Tuning an antibody against a phosphoribosylpyrophosphate synthetase

The target, a phosphoribosylpyrophosphate synthetase from Chitinophagaceae or possibly one domain of it: MQQNEMNTLSEVLENLKNRSCDVEFLWNENSLVAGGKNYEPQSLQIIKTYRFEGDSNPDDSAILYVLKTNDGVIGYSLDSYGANLNYDEAYNNFIRQIPISGHNEQLKFEL

The starting antibody Fv: VH: QVQLVQSGAEVKKPGASVKVSCKAFGYNFTLTRIHWVRQAPGQGLEWVGWIFIIAGKINYAQKFQGRVTMTRDTSISTAYMELSRLRSDDTAVYYCARALLHGIILDIWGQGTMVTVSS VL: DIQMTQSPSSVSASVGDRVTIACRASESSNNFLNWYQQRPGKAPQLLIYATKNLQSGVPSRFSGSGSGTDFTLTINSLQPEDFATYYCQQFGESKNTFGGGTKLEIK

This is the structural model for those sequences.
């Protein structure tokens, strides 16, 4: 029996794939894009955030955001946390503008 | 300095396999994707696939599915591409290139590895 | 699969000329269209990312534009070091596709 155990990034990605929630939102230097469509922060919700620590250094961490669009698409965006922050400033500012979903929605993605 | 350094040139016979290495320096290798791109003599660039280093997740171009294997060893910051059942039209320079985690922009390229397949 | 059509396949121009290279994608790139420069005997180098953004160290004589499926790379006031082959690249559905290349020859 597993209670909120740490998951590897591979386990999270496979779970999302098995749930058909594995659309990848990619950063185009201005907005998040999936299926040929641009999404602005107000068109998105963060359903769940997963953090993955690097082996030797907290600056080697990754973050996976599970995202839901207003038009019902569920997928994810990956970010590096740490040494690449200056490269990713626009991305980080974009992510900070995305509202976090309500508690009931978040519970649906407990792994 | 940020760079990718590839293994040396190889000469192979048809039917053999080749394994090309790509060692990363000066950046966090695990939080990137490594793409493999090849270029036959006098021809354009052809994408082979990518590996997401920390997760080990793979995506191969359909043309290479079943013949290519991409792996990595994070302890030595090295990615590998192995191509099996070689034929003469696999003769090409094979490049590795990095993409940062949330992007697909190939900003750093290795120097290339010439693989020659001849009978 | 996304297909990229690049034109012309080659162009000859003089130093100081303005050169435009076109790239057409079979599916919308949605600003994931990148341009690479490859000098003879060298690896490709990123020139322009996300349609219009110049990579660090790229001279301002280079510019990119376009949207949807039609994109251009423009070199204003061509210089001798611009002799190279230029490739567009699009990402779609987690796959990369390169154009066939445009060889720029300086007279």
């Amino acid at each position: 029996m597993q209670q909120n155990e740490m998951n590897t990034l591979s386990e999270v990605l496979e779970n999302l794939k098995n749930r058909s929630c594995d659309v990848e939102f990619l950063w185009n230097e201005n907005s998040l894009v999936a299926g040929g469509k641009n999404y602005e922060p107000q068109s998105l919700q963060i359903i769940k955030t997963y953090r993955f620590e690097g082996d030797s250094n907290p600056d080697d961490s990754a973050i996976l955001y599970v995202l839901k669009t207003n038009d019902g698409v569920i997928g994810y965006s990956l970010d590096s946390y740490g040494a690449n922050l200056n490269y990713d400033e626009a991305y980080n500012n974009f992510i900070r503008q995305i509202p976090i979903s309500g508690h009931n929605e978040q519970l649906k993605f407990e792994l | 300095q940020v760079q990718l350094v590839q293994s040396g040139a190889e000469v192979k016979k048809p039917g053999a396999s080749v394994k090309v290495s790509c060692k990363a320096f000066g950046y966090n290798f695990t939080l990137t994707r490594i793409h493999w791109v090849r270029q036959a003599p006098g021809q354009g660039l052809e994408w082979v696939g990518w590996i997401f280093i920390i997760a080990g997740k793979i995506n191969y171009a359909q043309k290479f599915q079943g013949r290519v294997t991409m792996t990595r060893d994070t302890s030595i910051s090295t990615a590998y591409m192995e191509l099996s059942r070689l034929r003469s039209d696999d003769t090409a320079v094979y490049y590795c290139a990095r993409a940062l985690l949330h992007g697909i922009i190939l900003d750093i390229w290795g120097q290339g590895t010439m693989v020659t397949v001849s009978s | 699969d996304i297909q990229m059509t690049q034109s012309p396949s080659s162009v000859s121009a003089s130093v100081g000329d303005r050169v435009t290279i076109a790239c057409r994608a079979s599916e919308s790139s949605n600003n994931f269209l990148n341009w690479y420069q490859q000098r003879p005997g060298k690896a490709p180098q990123l020139l322009i990312y996300a349609t219009k953004n110049l990579q660090s160290g790229v001279p301002s004589r280079f510019s990119g534009s376009g949207s949807g499926t039609d994109f251009t790379l423009t070199i204003n006031s061509l210089q001798p070091e611009d002799f190279a082959t230029y490739y567009c690249q699009q990402f779609g559905e987690s796959k990369n596709t390169f154009g066939g290349g445009t060889k720029l020859e300086i007279k």

Antibody residues are marked HC for heavy chain or LC for light chain, numbered sequentially along each. The site on the target mixes acidic residues (Glu24, Glu29, Asp60, Asp88) with hydrophobic and aromatic ones (Leu9, Leu26, Trp27, Leu78, Tyr87, Tyr91). All structures and binding effects here are computed, and none has been tested experimentally. Each round edits the template, meaning the best design so far, and is judged against it.

Round 1 pairs HC p.His102Gly with LC p.Phe32Tyr and is predicted to impair binding. In the template, HC His102 in CDR-H3 hydrogen-bonds to target Asp88 and lies against Trp27 and Tyr91, while LC Phe32 in CDR-L1 covers target Leu26, Trp27, Asn28 and Val33. Glycine removes a side chain and may loosen the loop, but the variant cannot be placed reliably, and neither edit can be singled out. Both are dropped.

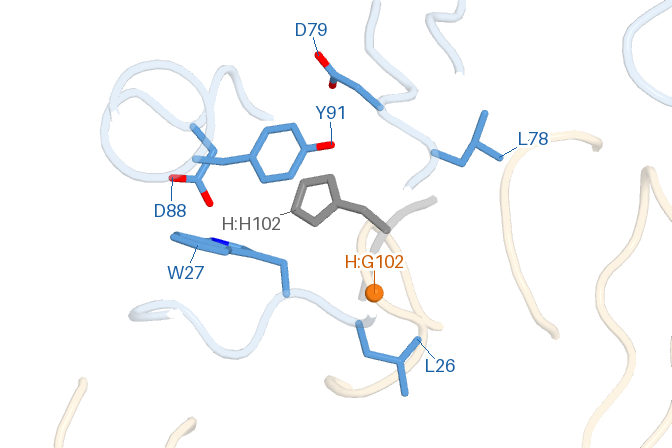
HC p.His102Gly near target Trp27, Asp88 and Tyr91, with the old side chain gray, the new residue orange and target residues blue. Dashes in these pictures mark polar contacts in a single prediction; the discussion ignores those that don't recur across predictions.

With HC p.Phe52Arg in round 2, predicted affinity is far lower. The phenylalanine, in CDR-H2, rests on target Leu78, whereas the variant has no dependable docking position. In this template, trading a hydrophobic ring for a charge may cost more than it returns, and the edit is set aside.

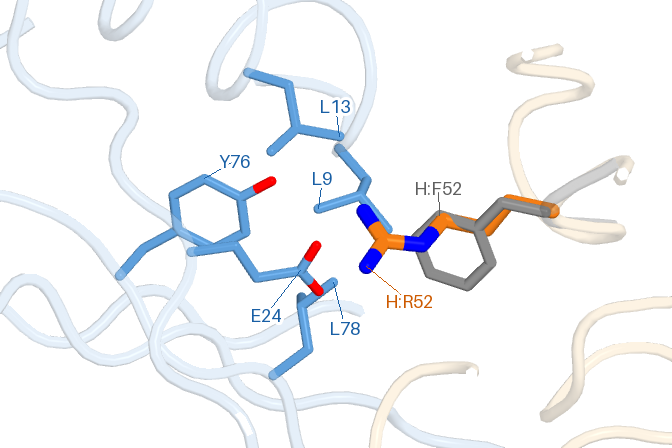
HC p.Phe52Arg, laid onto the template's pose, near target Glu24, Tyr76 and Leu78.

Round 3 combines HC p.Phe52Arg with HC p.Leu100Ile, and the result is much less likely to bind, by the model. HC Leu100 in CDR-H3 normally meets target Tyr87. Isoleucine is similarly hydrophobic but branches closer to the backbone, and it does not rescue the arginine. The binding geometry is uncertain, and the template stands.

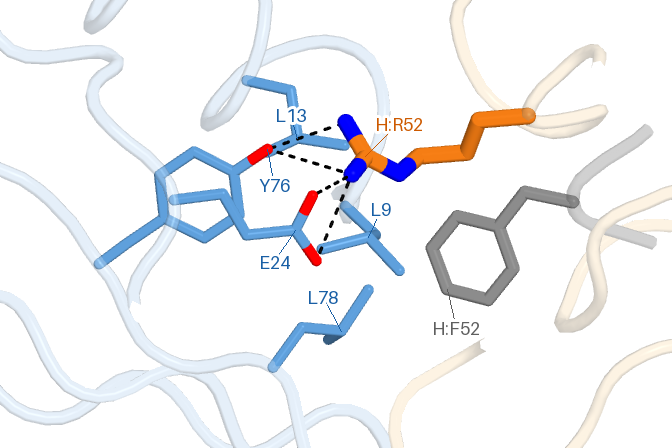
HC p.Phe52Arg among target Leu9, Leu13, Glu24, Tyr76 and Leu78.

In round 4, LC p.Asn30Trp leaves predicted affinity about the same. This CDR-L1 asparagine hydrogen-bonds with target Asn28, Gly36 and Asn38. Tryptophan retains only the packing against target Val33, and nearby LC Phe32 loses target Leu26 and Trp27. Those hydrogen bonds may be worth little, perhaps because water can replace them. The edit is not kept.

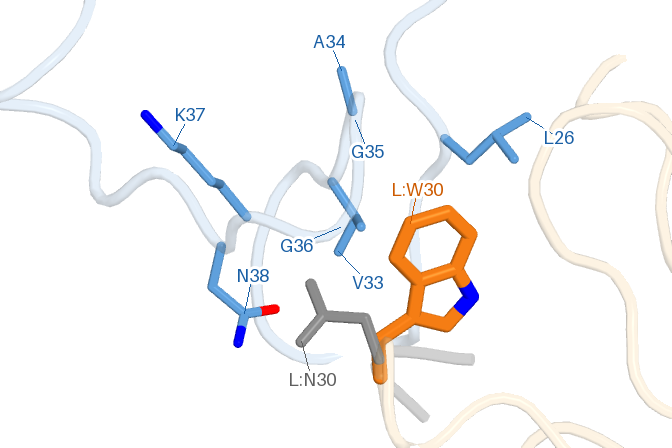
LC p.Asn30Trp beside target Val33, Gly36 and Asn38.

Round 5 makes HC p.Leu31Tyr and HC p.Arg33Tyr, together predicted to diminish binding sharply. Both sit in CDR-H1, where the leucine fits against target Asp60, Ser61 and Ser80 and the arginine forms a salt bridge with target Glu24. Lost charge or crowding by the rings could be responsible, though there is no trustworthy complex to inspect. Neither edit stays.

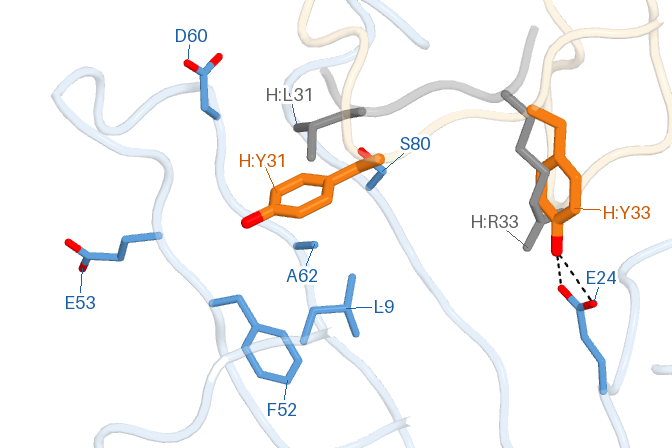
HC p.Leu31Tyr and HC p.Arg33Tyr near target Glu24, Asp60 and Ser80.

Round 6 tries HC p.Leu31Met with HC p.Arg33Gly, and predicted affinity is again far lower. The new contacts are unresolved, and the pair is discarded. Methionine is a fairly mild replacement for leucine, so suspicion falls on losing the bridge to target Glu24, although the paired edits cannot prove it.

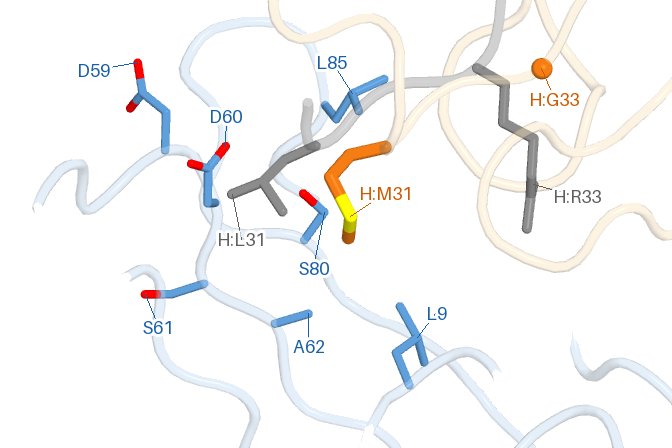
HC p.Leu31Met and HC p.Arg33Gly with target Asp60, Ser61 and Ser80.

HC p.Arg33Gln and LC p.Asn30Tyr, in round 7, are predicted to impair binding severely and are left behind. The model finds no convincing placement. Glutamine is polar but offers target Glu24 no opposite charge. Since LC position 30 has already tolerated a large aromatic residue, the missing arginine is the likelier cause.

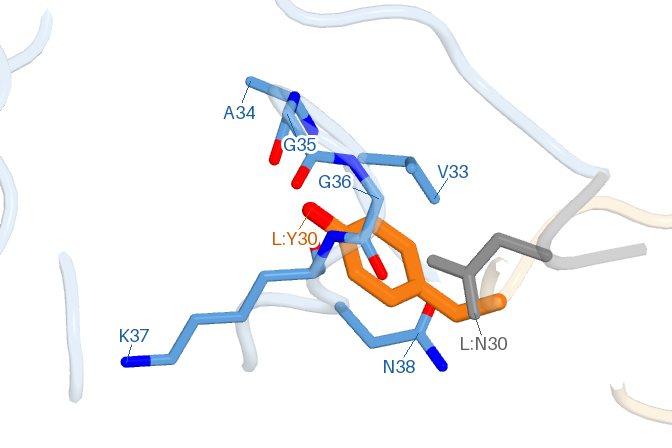
LC p.Asn30Tyr, superimposed on the template's pose, near target Val33, Gly36 and Asn38.

Round 8 joins HC p.Leu31Thr to LC p.Glu93Leu, making the antibody far less likely to bind, by the model. LC Glu93 in CDR-L3 only grazes target Gly35, while threonine may be too short to fill the leucine's place against target Asp60, Ser61 and Ser80. Without a reliable structure, that remains an inference. The template is unchanged.

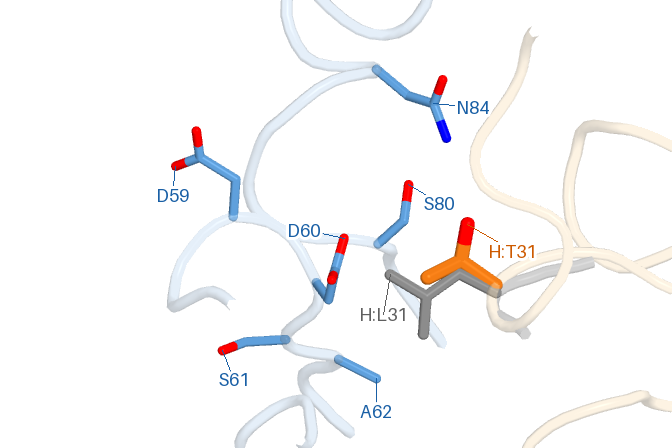
HC p.Leu31Thr, overlaid on the template's pose, near target Asp60, Ser61 and Ser80.

In round 9, HC p.His102Lys is predicted to boost binding. Lysine preserves the backbone-to-backbone hydrogen bond with target Trp27 and the packing against Asp88 and Tyr91. It gives up histidine's hydrogen bond to Asp88 and packing against Trp27, but gains a salt bridge with target Asp79 and a hydrogen bond to the Asn86 backbone. A long, positively charged side chain appears to suit this acidic spot. The variant becomes the template.

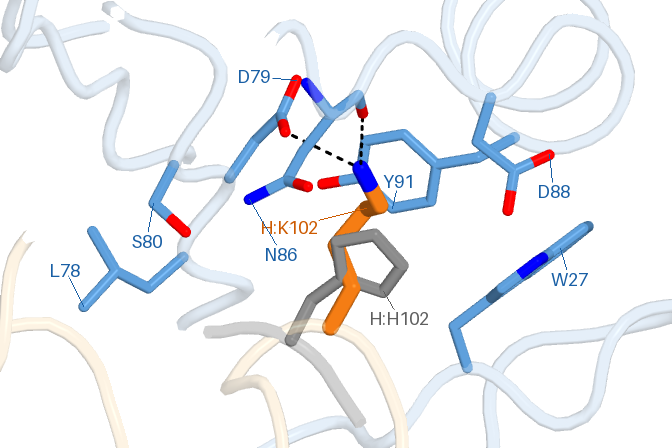
HC p.His102Lys among target Trp27, Asp79, Asn86, Asp88 and Tyr91.

Round 10, HC p.Asn28Arg, has essentially no effect on predicted affinity. Both residues at this CDR-H1 position touch target Asp60, and arginine adds a hydrogen bond to its backbone, though no salt bridge. Elsewhere, HC Lys102 trades its bond to target Asn86 for packing against Trp27, and LC Phe91 meets target Leu26. The changes may cancel out, and asparagine stays.

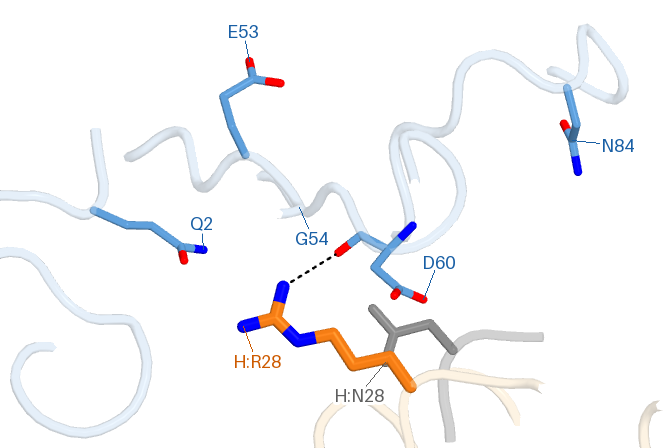
HC p.Asn28Arg near target Glu53, Asp60 and Asn84.

Round 11 combines HC p.Phe52Arg with LC p.Asn31Leu, and predicted affinity is higher. The arginine maintains contact with target Leu78, reaches Leu13, forms a salt bridge with Glu24 and hydrogen-bonds to Tyr76. HC Lys57 now pairs with target Glu24 too. In CDR-L1, the leucine abandons the asparagine's contacts with target Asn28 and finds no lasting partner.

This is the same arginine that fares badly in rounds 2 and 3, now accompanied by HC Lys102 and LC Leu31. Either or both may let the antibody sit in a way that accommodates it, so the gain cannot be assigned to one edit. Both edits enter the template.

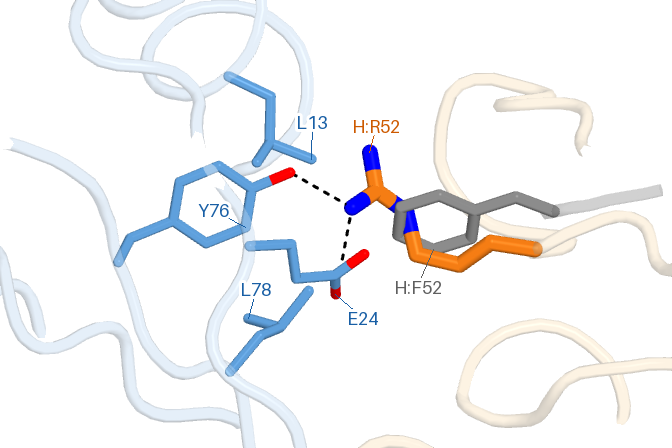
HC p.Phe52Arg with target Leu13, Glu24, Tyr76 and Leu78.

HC p.Ala99Ser and LC p.Asn53Lys, in round 12, are predicted to improve binding, and both are carried forward. HC position 99 in CDR-H3 makes no consistent target contact before or after. In CDR-L2, lysine replaces an unengaged asparagine and forms a salt bridge with target Asp88, while HC Lys102 stops packing against that residue. The new charge pair is the plausible explanation, though an indirect contribution from serine is possible.

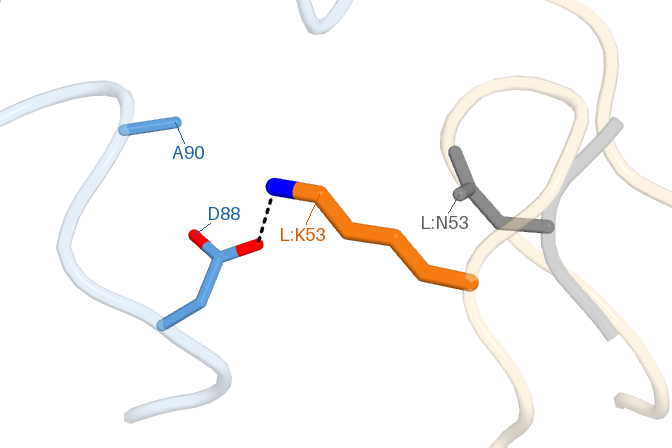
LC p.Asn53Lys beside target Asp88 and Ala90.

Round 13 brings LC p.Phe32Tyr and LC p.Glu93Tyr, and predicted affinity holds about level. LC Phe32 by now rests against target Asn30, and tyrosine extends that contact to Glu29. LC Tyr93 settles against target Gly36, which the glutamate only brushes, and HC Lys102 regains target Asp88. This extra packing seems to add little, and neither edit is adopted.

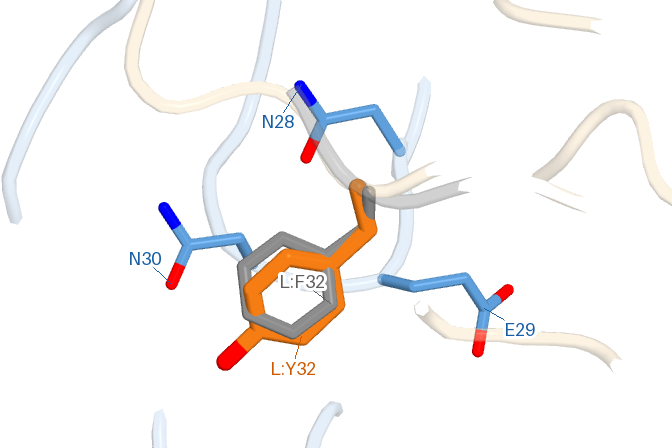
LC p.Phe32Tyr near target Asn28, Glu29 and Asn30.

In round 14, HC p.Leu101His is predicted to diminish binding greatly. The CDR-H3 leucine lies against target Leu78, whereas histidine turns to hydrogen-bond with the backbones of target Ser80 and Asn86. Despite some gains elsewhere, HC Lys102 loses its backbone bond to target Trp27, HC Lys57 its bridge to target Glu24, and HC Arg52 its contact with target Leu13. The leucine probably anchors the loop in a way that new polar bonds cannot replace, and it is retained.

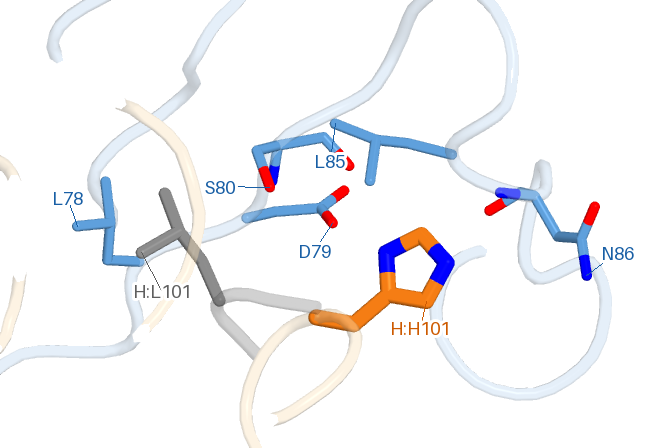
HC p.Leu101His near target Leu78, Ser80 and Asn86.

Round 15 pairs HC p.Ile54Met with HC p.Gly103Asn, and predicted affinity is lower. In CDR-H2, isoleucine touches target Leu9 and Leu13, but methionine holds only Leu9. The CDR-H3 asparagine, like the glycine, merely skims the target. Other contacts appear, yet HC Lys57 loses its bridge to target Glu24 and HC Lys102 its packing against target Asp79. Either edit could be shifting the fit, and both are dropped.

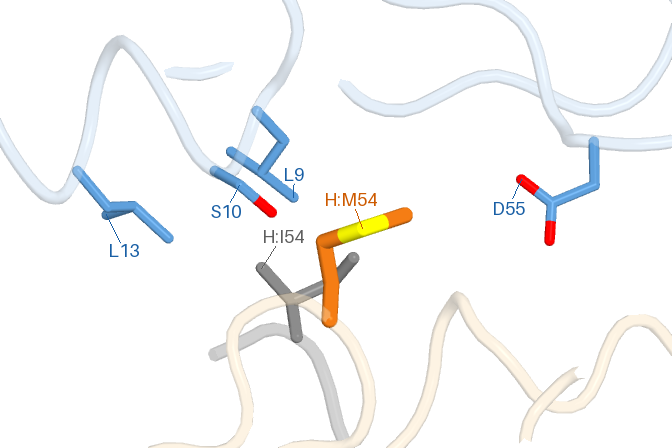
HC p.Ile54Met beside target Leu9, Ser10 and Leu13.

The best design overall comes from round 12 and carries HC p.Phe52Arg, p.Ala99Ser and p.His102Lys with LC p.Asn31Leu and p.Asn53Lys. Its predicted affinity is far higher than that of the starting antibody, and its interface is modelled with confidence.

Its sequence: VH: QVQLVQSGAEVKKPGASVKVSCKAFGYNFTLTRIHWVRQAPGQGLEWVGWIRIIAGKINYAQKFQGRVTMTRDTSISTAYMELSRLRSDDTAVYYCARSLLKGIILDIWGQGTMVTVSS VL: DIQMTQSPSSVSASVGDRVTIACRASESSNLFLNWYQQRPGKAPQLLIYATKKLQSGVPSRFSGSGSGTDFTLTINSLQPEDFATYYCQQFGESKNTFGGGTKLEIK

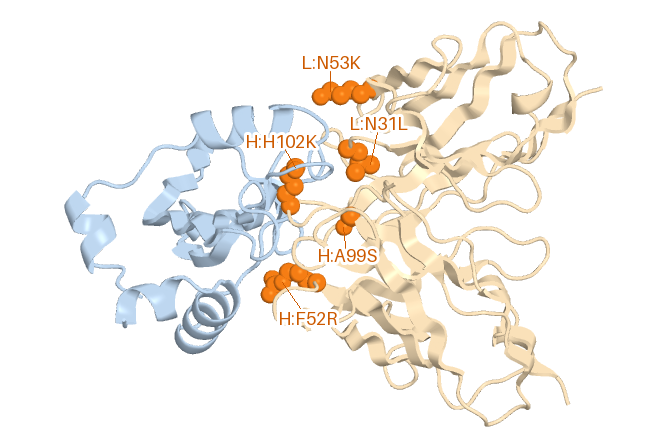
The whole final complex, with the target pale blue, the antibody pale orange and side chains that differ from the start shown as orange spheres.

Against this target, the predictions favor positive side chains that reach particular acidic residues. HC Arg33, Arg52 and Lys57 gather around target Glu24, HC Lys102 pairs with target Asp79 while bonding to the Trp27 backbone, and LC Lys53 meets target Asp88. Alongside these charges, they favor aliphatic packing: HC Leu101 on target Leu78, HC Ile54 on target Leu9 and Leu13, HC Leu100 on target Tyr87, and HC Leu31 against target Asp60 and Ser80.

The predictions argue against polar histidine at HC position 101 and, on the evidence of paired edits, against replacing HC Leu31 or Arg33 or putting glycine at HC position 102. Larger aromatics in the light-chain loops and an extra charge at HC position 28 bring no clear predicted benefit. Arginine at HC position 52 is favored only in the designs that also carry HC Lys102 and LC Leu31, so it is best kept in their company.